Scientist: The target is a lipocalin-like domain-containing protein from an unclassified Polaribacter.

Target sequence: MFFLFFISFNLNSQNINENLIGVWSFKSNLSKNHFILSKEDSLTIKNIGYQFLENKKLIVRHFVNTRICMMSDLRFKNYKKGSWKIENDILSITWLKNKNNIKEKWIIYNCSREELEIKIIDYQIKN

Starting minibinder: MSEDEKPVTEEEEKEVVKIVQEVGEDLGPFLPTFVNFMNMYYSNDGKLTKKQAKDFAKAVKEAKAEKAAEEAQQ

A model of the two together, with the target as the first chain:
């Protein structure tokens, strides 16, 4: 029983590192801070997105606050100064939005090639 | 058609946009509200009803109250 459990976690950990690479956007909110993300072809969506790169770098697409009058005018920008690492099932994220250094921690419940299930357990903004 | 199912007016859309811009400055505590709203907005082909606008404004107000309560306890 315990050997099968450990073997399963080890395989999932290798698959998580491989499957995580690419572009993800929020698909649904299951409960507070608990989300499903889906794979995207590119980080050009009109929504928040995360691109995890093989070299542990991260690009975050995030809302840009500009004066607008219509929802169709919402703007998103790619912030290219980020990094990520996984220790066990905890994904640690650091990225820079202008002057703000943002740090996040996610529990990864599942990461297939097309679906990422997480819970955000820490979110810190420092000027 | 009920009033709630009618599309937002131009003024009502401007108010929604103001709220989106306000929460967009710091999405941490507002991320669930933003995600739910944007997904609904896109699933409706970029159309907003008065009910959807009201529900969004209410969710933001509730998230602000929760954030303020948490900060008061720190």
């Amino acid at each position: 029983m315990f050997f099968l459990f450990f073997i399963s976690f080890n395989l999932n950990s290798q698959n998580i590192n491989e499957n995580l690479i690419g572009v993800w956007s929020f698909k649904s909110n299951l409960s507070k801070n608990h989300f499903i993300l889906s794979k995207e072809d590119s980080l050009t969506i009109k929504n928040i997105g995360y691109q995890f790169l093989e070299n542990k770098k991260l690009i975050v697409r995030h809302f840009v606050n500009t004066r607008i009058c219509m929802m169709s005018d919402l703007r998103f920008k790619n912030y290219k100064k980020g990094s990520w690492k996984i220790e066990n099932d905890i994904l640690s994220i650091t990225w820079l939005k202008n002057k703000n250094n943002i740090k996040e921690k996610w529990i990864i419940y599942n990461c297939s090639r097309e679906e990422l299930e997480i819970k955000i357990i820490d979110y810190q903004i420092k000027n | 058609m009920s009033e709630d199912e009618k599309p937002v007016t131009e003024e009502e859309e401007k108010e929604v946009v103001k709220i989106v811009q306000e929460v967009g400055e710091d999405l941490g505590p507002f991320l669930p509200t933003f995600v739910n709203f944007m997904n609904m907005y896109y699933s409706n082909d970029g159309k907003l009803t008065k009910k959807q606008a009201k529900d969004f404004a209410k969710a933001v107000k509730e998230a602000k109250a929760e954030k303020a309560a948490e900060e008061a306890q720190q």

All structures and binding changes here are computational predictions, not experimental observations.

In the first round, does E13→R/L27→M/F34→L/E66→H in the binder confer improved recognition of the target?

Colleague: No, predicted recognition worsens, so the starting design remains our reference, the best so far. M27 reaches more target residues, adding I48 and Y123, but the smaller L34 trades the target's I48 and F76 for F63. R13 forms a salt bridge with target D73 while giving up the hydrogen bond to M71's backbone, and H66 holds target K32 by a hydrogen bond instead of a salt bridge. The losses apparently outweigh the gains.

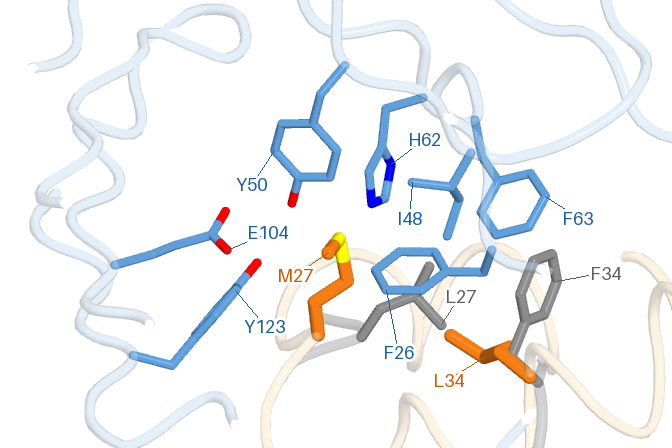
L27→M/F34→L near target I48, H62, F63 and Y123, with old side chains gray, new ones orange and target residues blue. These views use one predicted model apiece and draw its polar contacts as dashes; the description keeps to bonds found in a majority of the models.

Scientist: Does binding survive L27→V/Y42→F intact?

Colleague: No, it is predicted to weaken. V27 still touches target H62, and F42 still rests against target K46. However, phenylalanine lacks tyrosine's hydroxyl, and the hydrogen bond to K46's backbone disappears. That may contribute, as may lost packing against target M71 and L74.

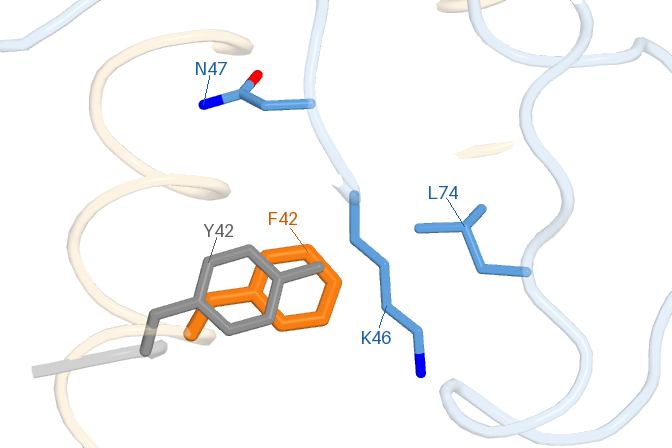
Y42→F beside target K46, N47 and L74.

Scientist: Does G24→K/M38→L reduce the binder's affinity for the target?

Colleague: No, computed affinity seems steady, and the reference stays. In helix 1, glycine hardly reaches the target, whereas K24 lies against its F63, I68 and L74 and hydrogen-bonds to the backbone of V64 and T66. In helix 2, L38 exchanges target M71 and L74 for N47 and F76. Binder E13 and Q21 lose their hydrogen bonds, perhaps cancelling the gains.

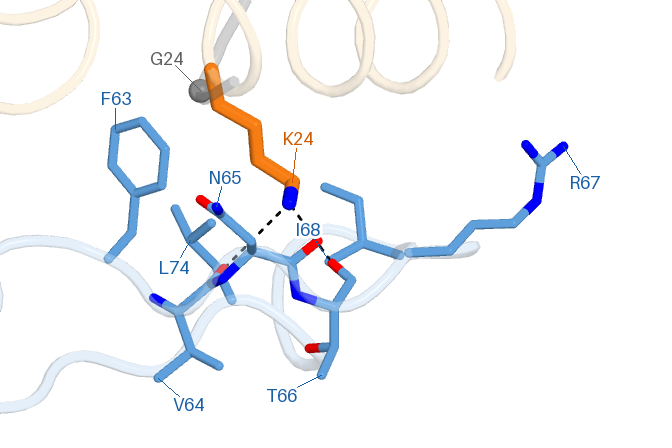
G24→K beside target F63, V64, T66, I68 and L74.

Scientist: Is binding gained or reduced with V17→I/V20→A/Q21→Y/D26→N?

Colleague: Sharply reduced, by prediction. In the reference, binder V17, V20 and Q21 fit against the target's stretch from F63 to L74. Reshaping all three may spoil that fit, but the variant cannot be placed reliably, so its contacts are unknown.

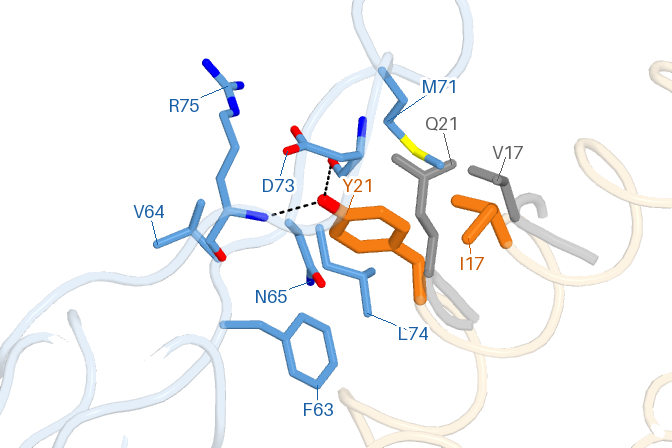
Q21→Y/V17→I with target F63, N65, M71 and L74.

Scientist: Does Q21→E/D26→L/L31→E/E66→A compromise recognition of the target?

Colleague: Yes, modelled recognition is severely compromised, again without a trustworthy arrangement of the complex. Binder L31 normally sits against target F26 and F35, where burying a carboxylate should be costly. Alanine also cannot keep E66's salt bridge to target K32. Both explanations are inferred from the old contacts.

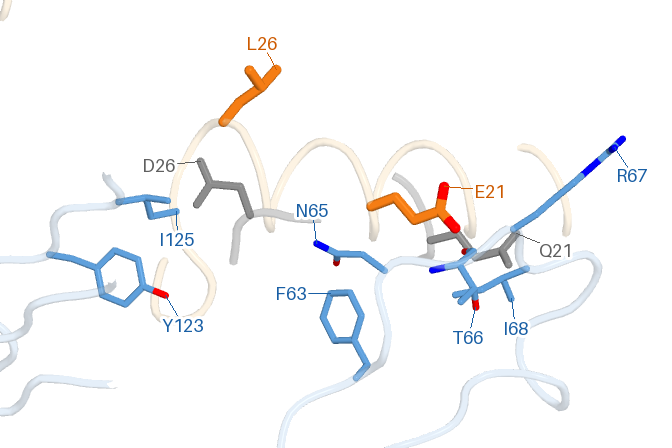
Q21→E/D26→L with target T66, R67, I68 and I125.

Scientist: Tell me whether the Q21→N/G24→K/F30→Y/M38→L variant gains or loses affinity for the target.

Colleague: It gains predicted affinity and becomes the reference. K24 again bonds to the backbone of target V64 and T66, and L38 meets target N47 and F76. The shorter N21 lies against target R67 and bonds to the backbone of I68 instead of T66. Since G24→K/M38→L alone is neutral, the difference involves Q21→N, F30→Y or both. Y30 makes no lasting contact, so a plausible reading is that N21 complements K24 along the target loop.

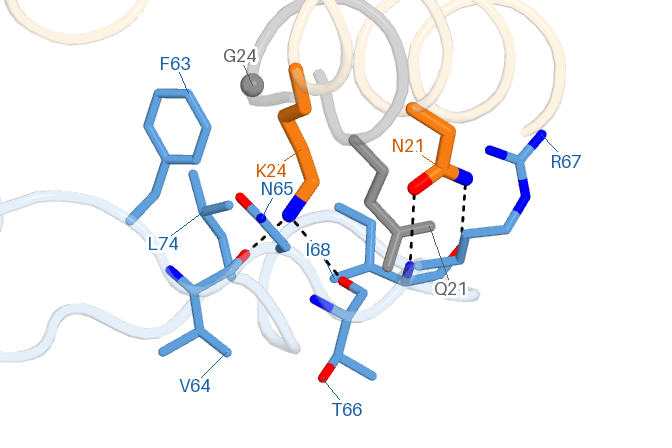
G24→K/Q21→N along target V64, T66, R67 and I68.

Scientist: On this new reference, does N21→Y/Y42→E confer improved recognition?

Colleague: No, predicted recognition worsens greatly. Y21 keeps touching target R67 but loses the bond to I68's backbone. E42 stays beside target K46 but gives up F76. An acid near that lysine apparently cannot make up for the lost hydrogen bond and aromatic packing.

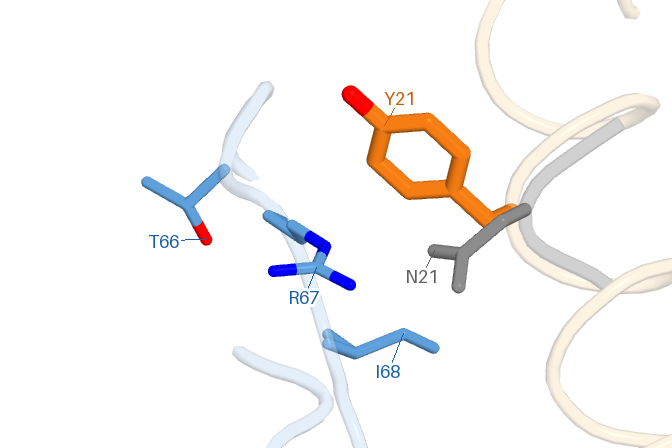
N21→Y beside target T66, R67 and I68.

Scientist: Does binding survive E13→R/E25→S/V35→I/L48→R intact?

Colleague: No, it weakens markedly in the prediction. The larger I35 adds target F35 and I48 to its contact with F26, but R13 loses the hydrogen bond to target M71's backbone. Binder positions 25 and 48 have little contact before or after. The lost bond may matter, though the contacts hardly explain so large a drop.

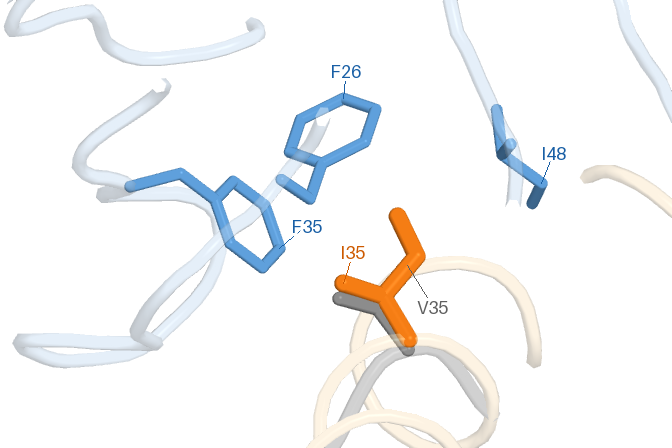
V35→I among target F26, F35 and I48.

Scientist: Does L27→P/G28→L reduce the binder's affinity?

Colleague: No, computed affinity seems to increase, and both replacements join the reference. In this binder loop, G28 only grazes target Y123, whereas L28 presses against both I120 and Y123. P27 preserves the contact with target F63. Leucine probably covers a hydrophobic patch while proline may steady the loop, but their contributions cannot be separated.

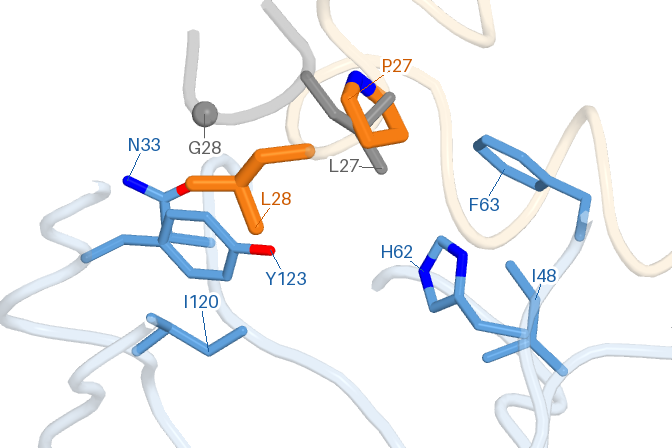
L27→P/G28→L near target F63, I120 and Y123.

Scientist: Is binding gained or reduced with V20→A/N21→L/K24→I/E70→I?

Colleague: Greatly reduced, according to the prediction. The hydrocarbon side chains of L21 and I24 still touch the target, but cannot hydrogen-bond to its backbone at V64, T66 and I68. A20 loses target I68, and I70 loses the salt bridge to target K32. This suggests that greasy contact is a poor substitute for those polar links.

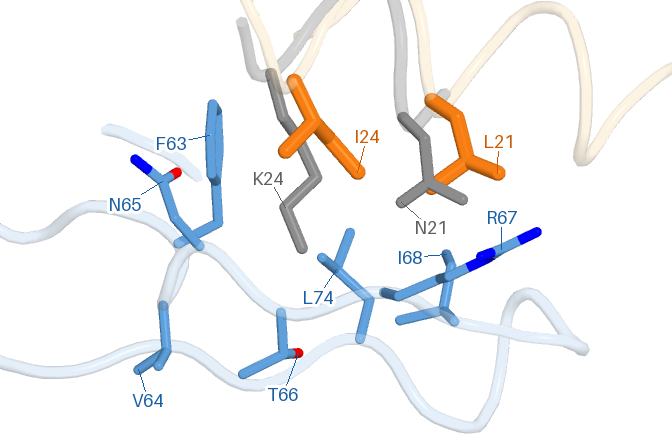
K24→I/N21→L along target F63, V64, T66 and I68.

Scientist: Does E13→R/P27→L/N39→E/Y42→I compromise recognition?

Colleague: Yes, modelled recognition suffers badly, and the binder shifts on the target. R13, L27 and I42 no longer hold the target's M71, F63, and K46 and F76, respectively. E39 loses the hydrogen bond to target N47. With so many attachments disturbed, some losses may follow from the shift itself.

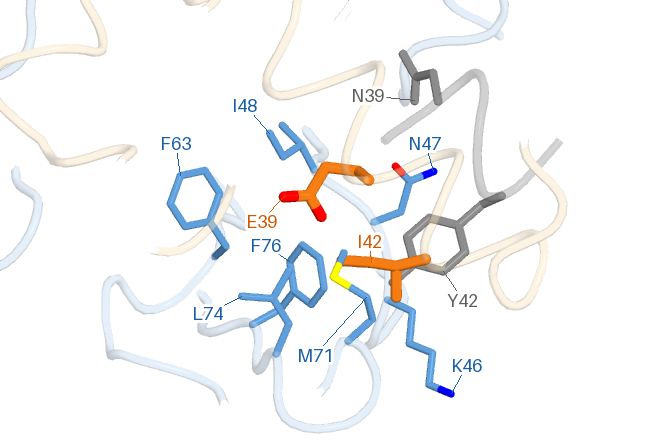
Y42→I/N39→E near target K46, N47 and F76, with the old binder laid onto the new pose.

Scientist: Tell me whether the K24→G/P27→L/L28→G/L38→V variant gains or loses affinity.

Colleague: It loses predicted affinity. Three of these replacements restore starting residues, removing K24's bonds to the target backbone, P27's contact with target F63 and L28's with target I120 and Y123. V38 keeps target N47 and F76 and adds L74, so the reversions seem the likelier cause.

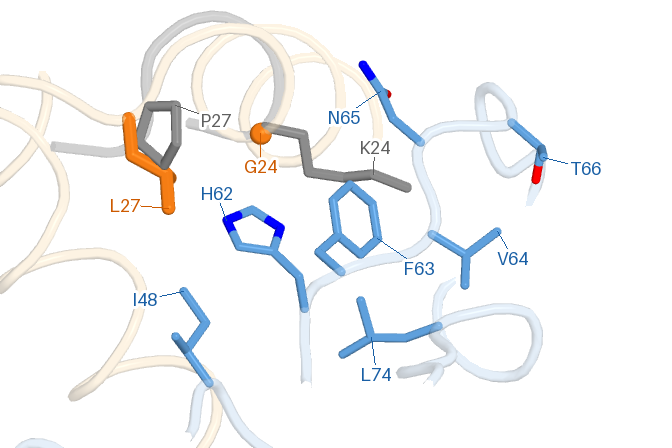
K24→G/P27→L near target H62, F63, V64 and T66.

Scientist: Does N21→Q/P32→K confer improved recognition?

Colleague: No, recognition is expected to worsen. Glutamine carries the same amide as asparagine one carbon farther out, and it misses the bond to target I68's backbone. P32 nestles against target S28, N29 and F35, while K32 retains only N29. Either loss could be responsible.

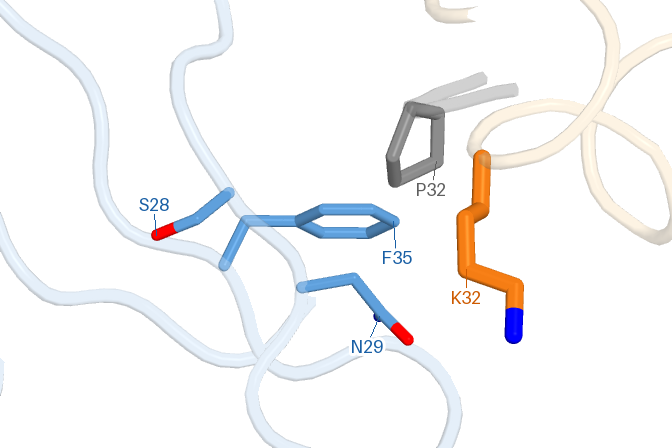
P32→K beside target S28, N29 and F35.

Scientist: Does binding survive V17→A/I19→L/L31→Y/D45→G intact?

Colleague: No, computed binding weakens. Y31 keeps target F26 and F35, adds I48 and I120, and hydrogen-bonds to H62. Meanwhile, the small A17 loses target C69 and M71. Binder positions 19 and 45 make no persistent contact, though they could affect the fold. Extra contacts at one position evidently do not guarantee an overall gain.

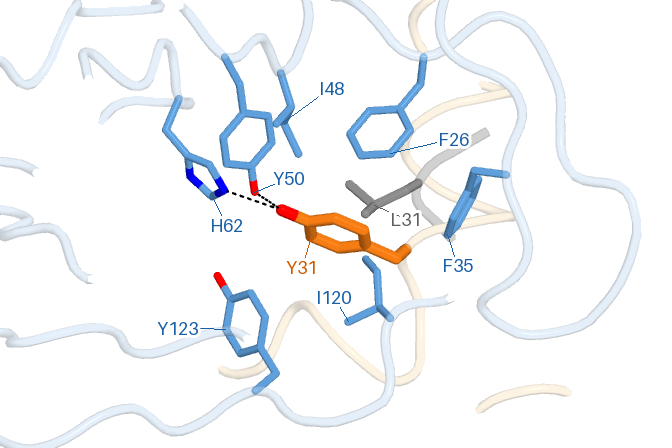
L31→Y among target F26, F35, I48, H62 and I120.

Scientist: Does L28→V/P32→K/Y41→F/E66→N reduce the binder's affinity?

Colleague: Yes, modelled affinity seems to decrease. The shorter V28 reaches target Y123 but not I120, and K32 loses target S28. F41 still meets target M71, and binder position 66 has little contact to lose. Thinner packing at 28 and 32 is a reasonable explanation.

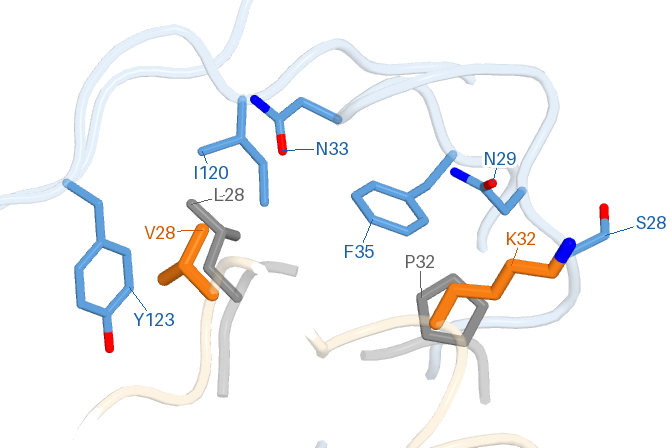
P32→K/L28→V near target S28, F35, I120 and Y123.

Scientist: Is binding gained or reduced with Y42→G/E66→Q?

Colleague: Reduced, in the prediction. Glycine removes the ring that lies against target K46 and F76, and may also loosen helix 2. Binder E66 only brushes target K32 in the reference, so position 42 is the stronger suspect.

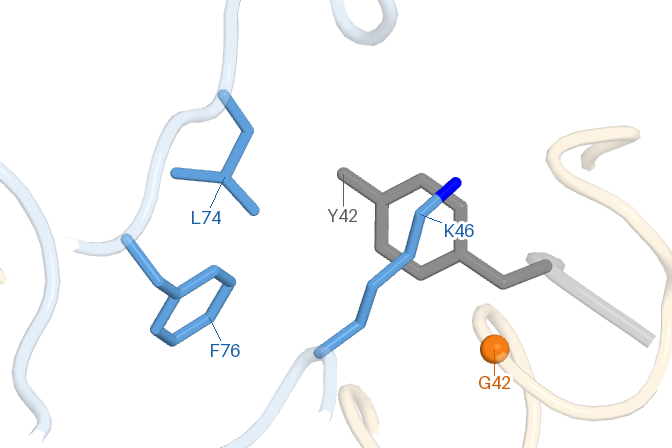
Y42→G beside target K46, L74 and F76.

Scientist: Which design is best overall?

Colleague: The one carrying Q21→N/G24→K/F30→Y/M38→L and L27→P/G28→L. It is predicted to bind far better than the start, with a confidently modelled interface.

Final sequence: MSEDEKPVTEEEEKEVVKIVNEVKEDPLPYLPTFVNFLNMYYSNDGKLTKKQAKDFAKAVKEAKAEKAAEEAQQ

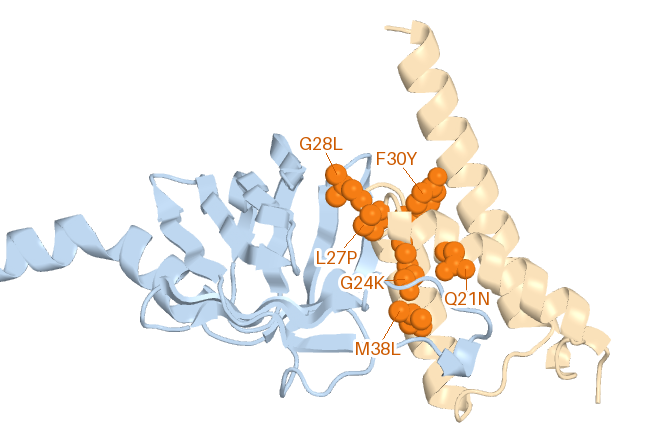
The final complex, with the target pale blue, the binder pale orange and side chains that differ from the start as orange spheres.

Scientist: What does this target want from a binder?

Colleague: The predictions favor hydrogen bonds to the target's loop backbone, surrounded by hydrophobic packing. On binder helix 1, that means a short amide at 21 together with lysine at 24, glutamate at 13, and valines at 17 and 20 against target I68 and M71. In the following loop, they favor proline at 27 with a leucine at 28 that reaches target I120 and Y123.

On helix 2, nonpolar L31, P32 and V35 cover the target's F26 and F35 patch, L38 and N39 engage its N47, and aromatic Y42 lies against its K46 and F76. On helix 3, acidic E70 pairs with target K32.

The predictions disfavor hydrophobic replacements at 21 and 24, arginine at 13, charge at 31 or 32, smaller side chains at 17, 20 or 28, and giving up tyrosine at 42. Because every round combines replacements, these preferences for single positions remain inferences.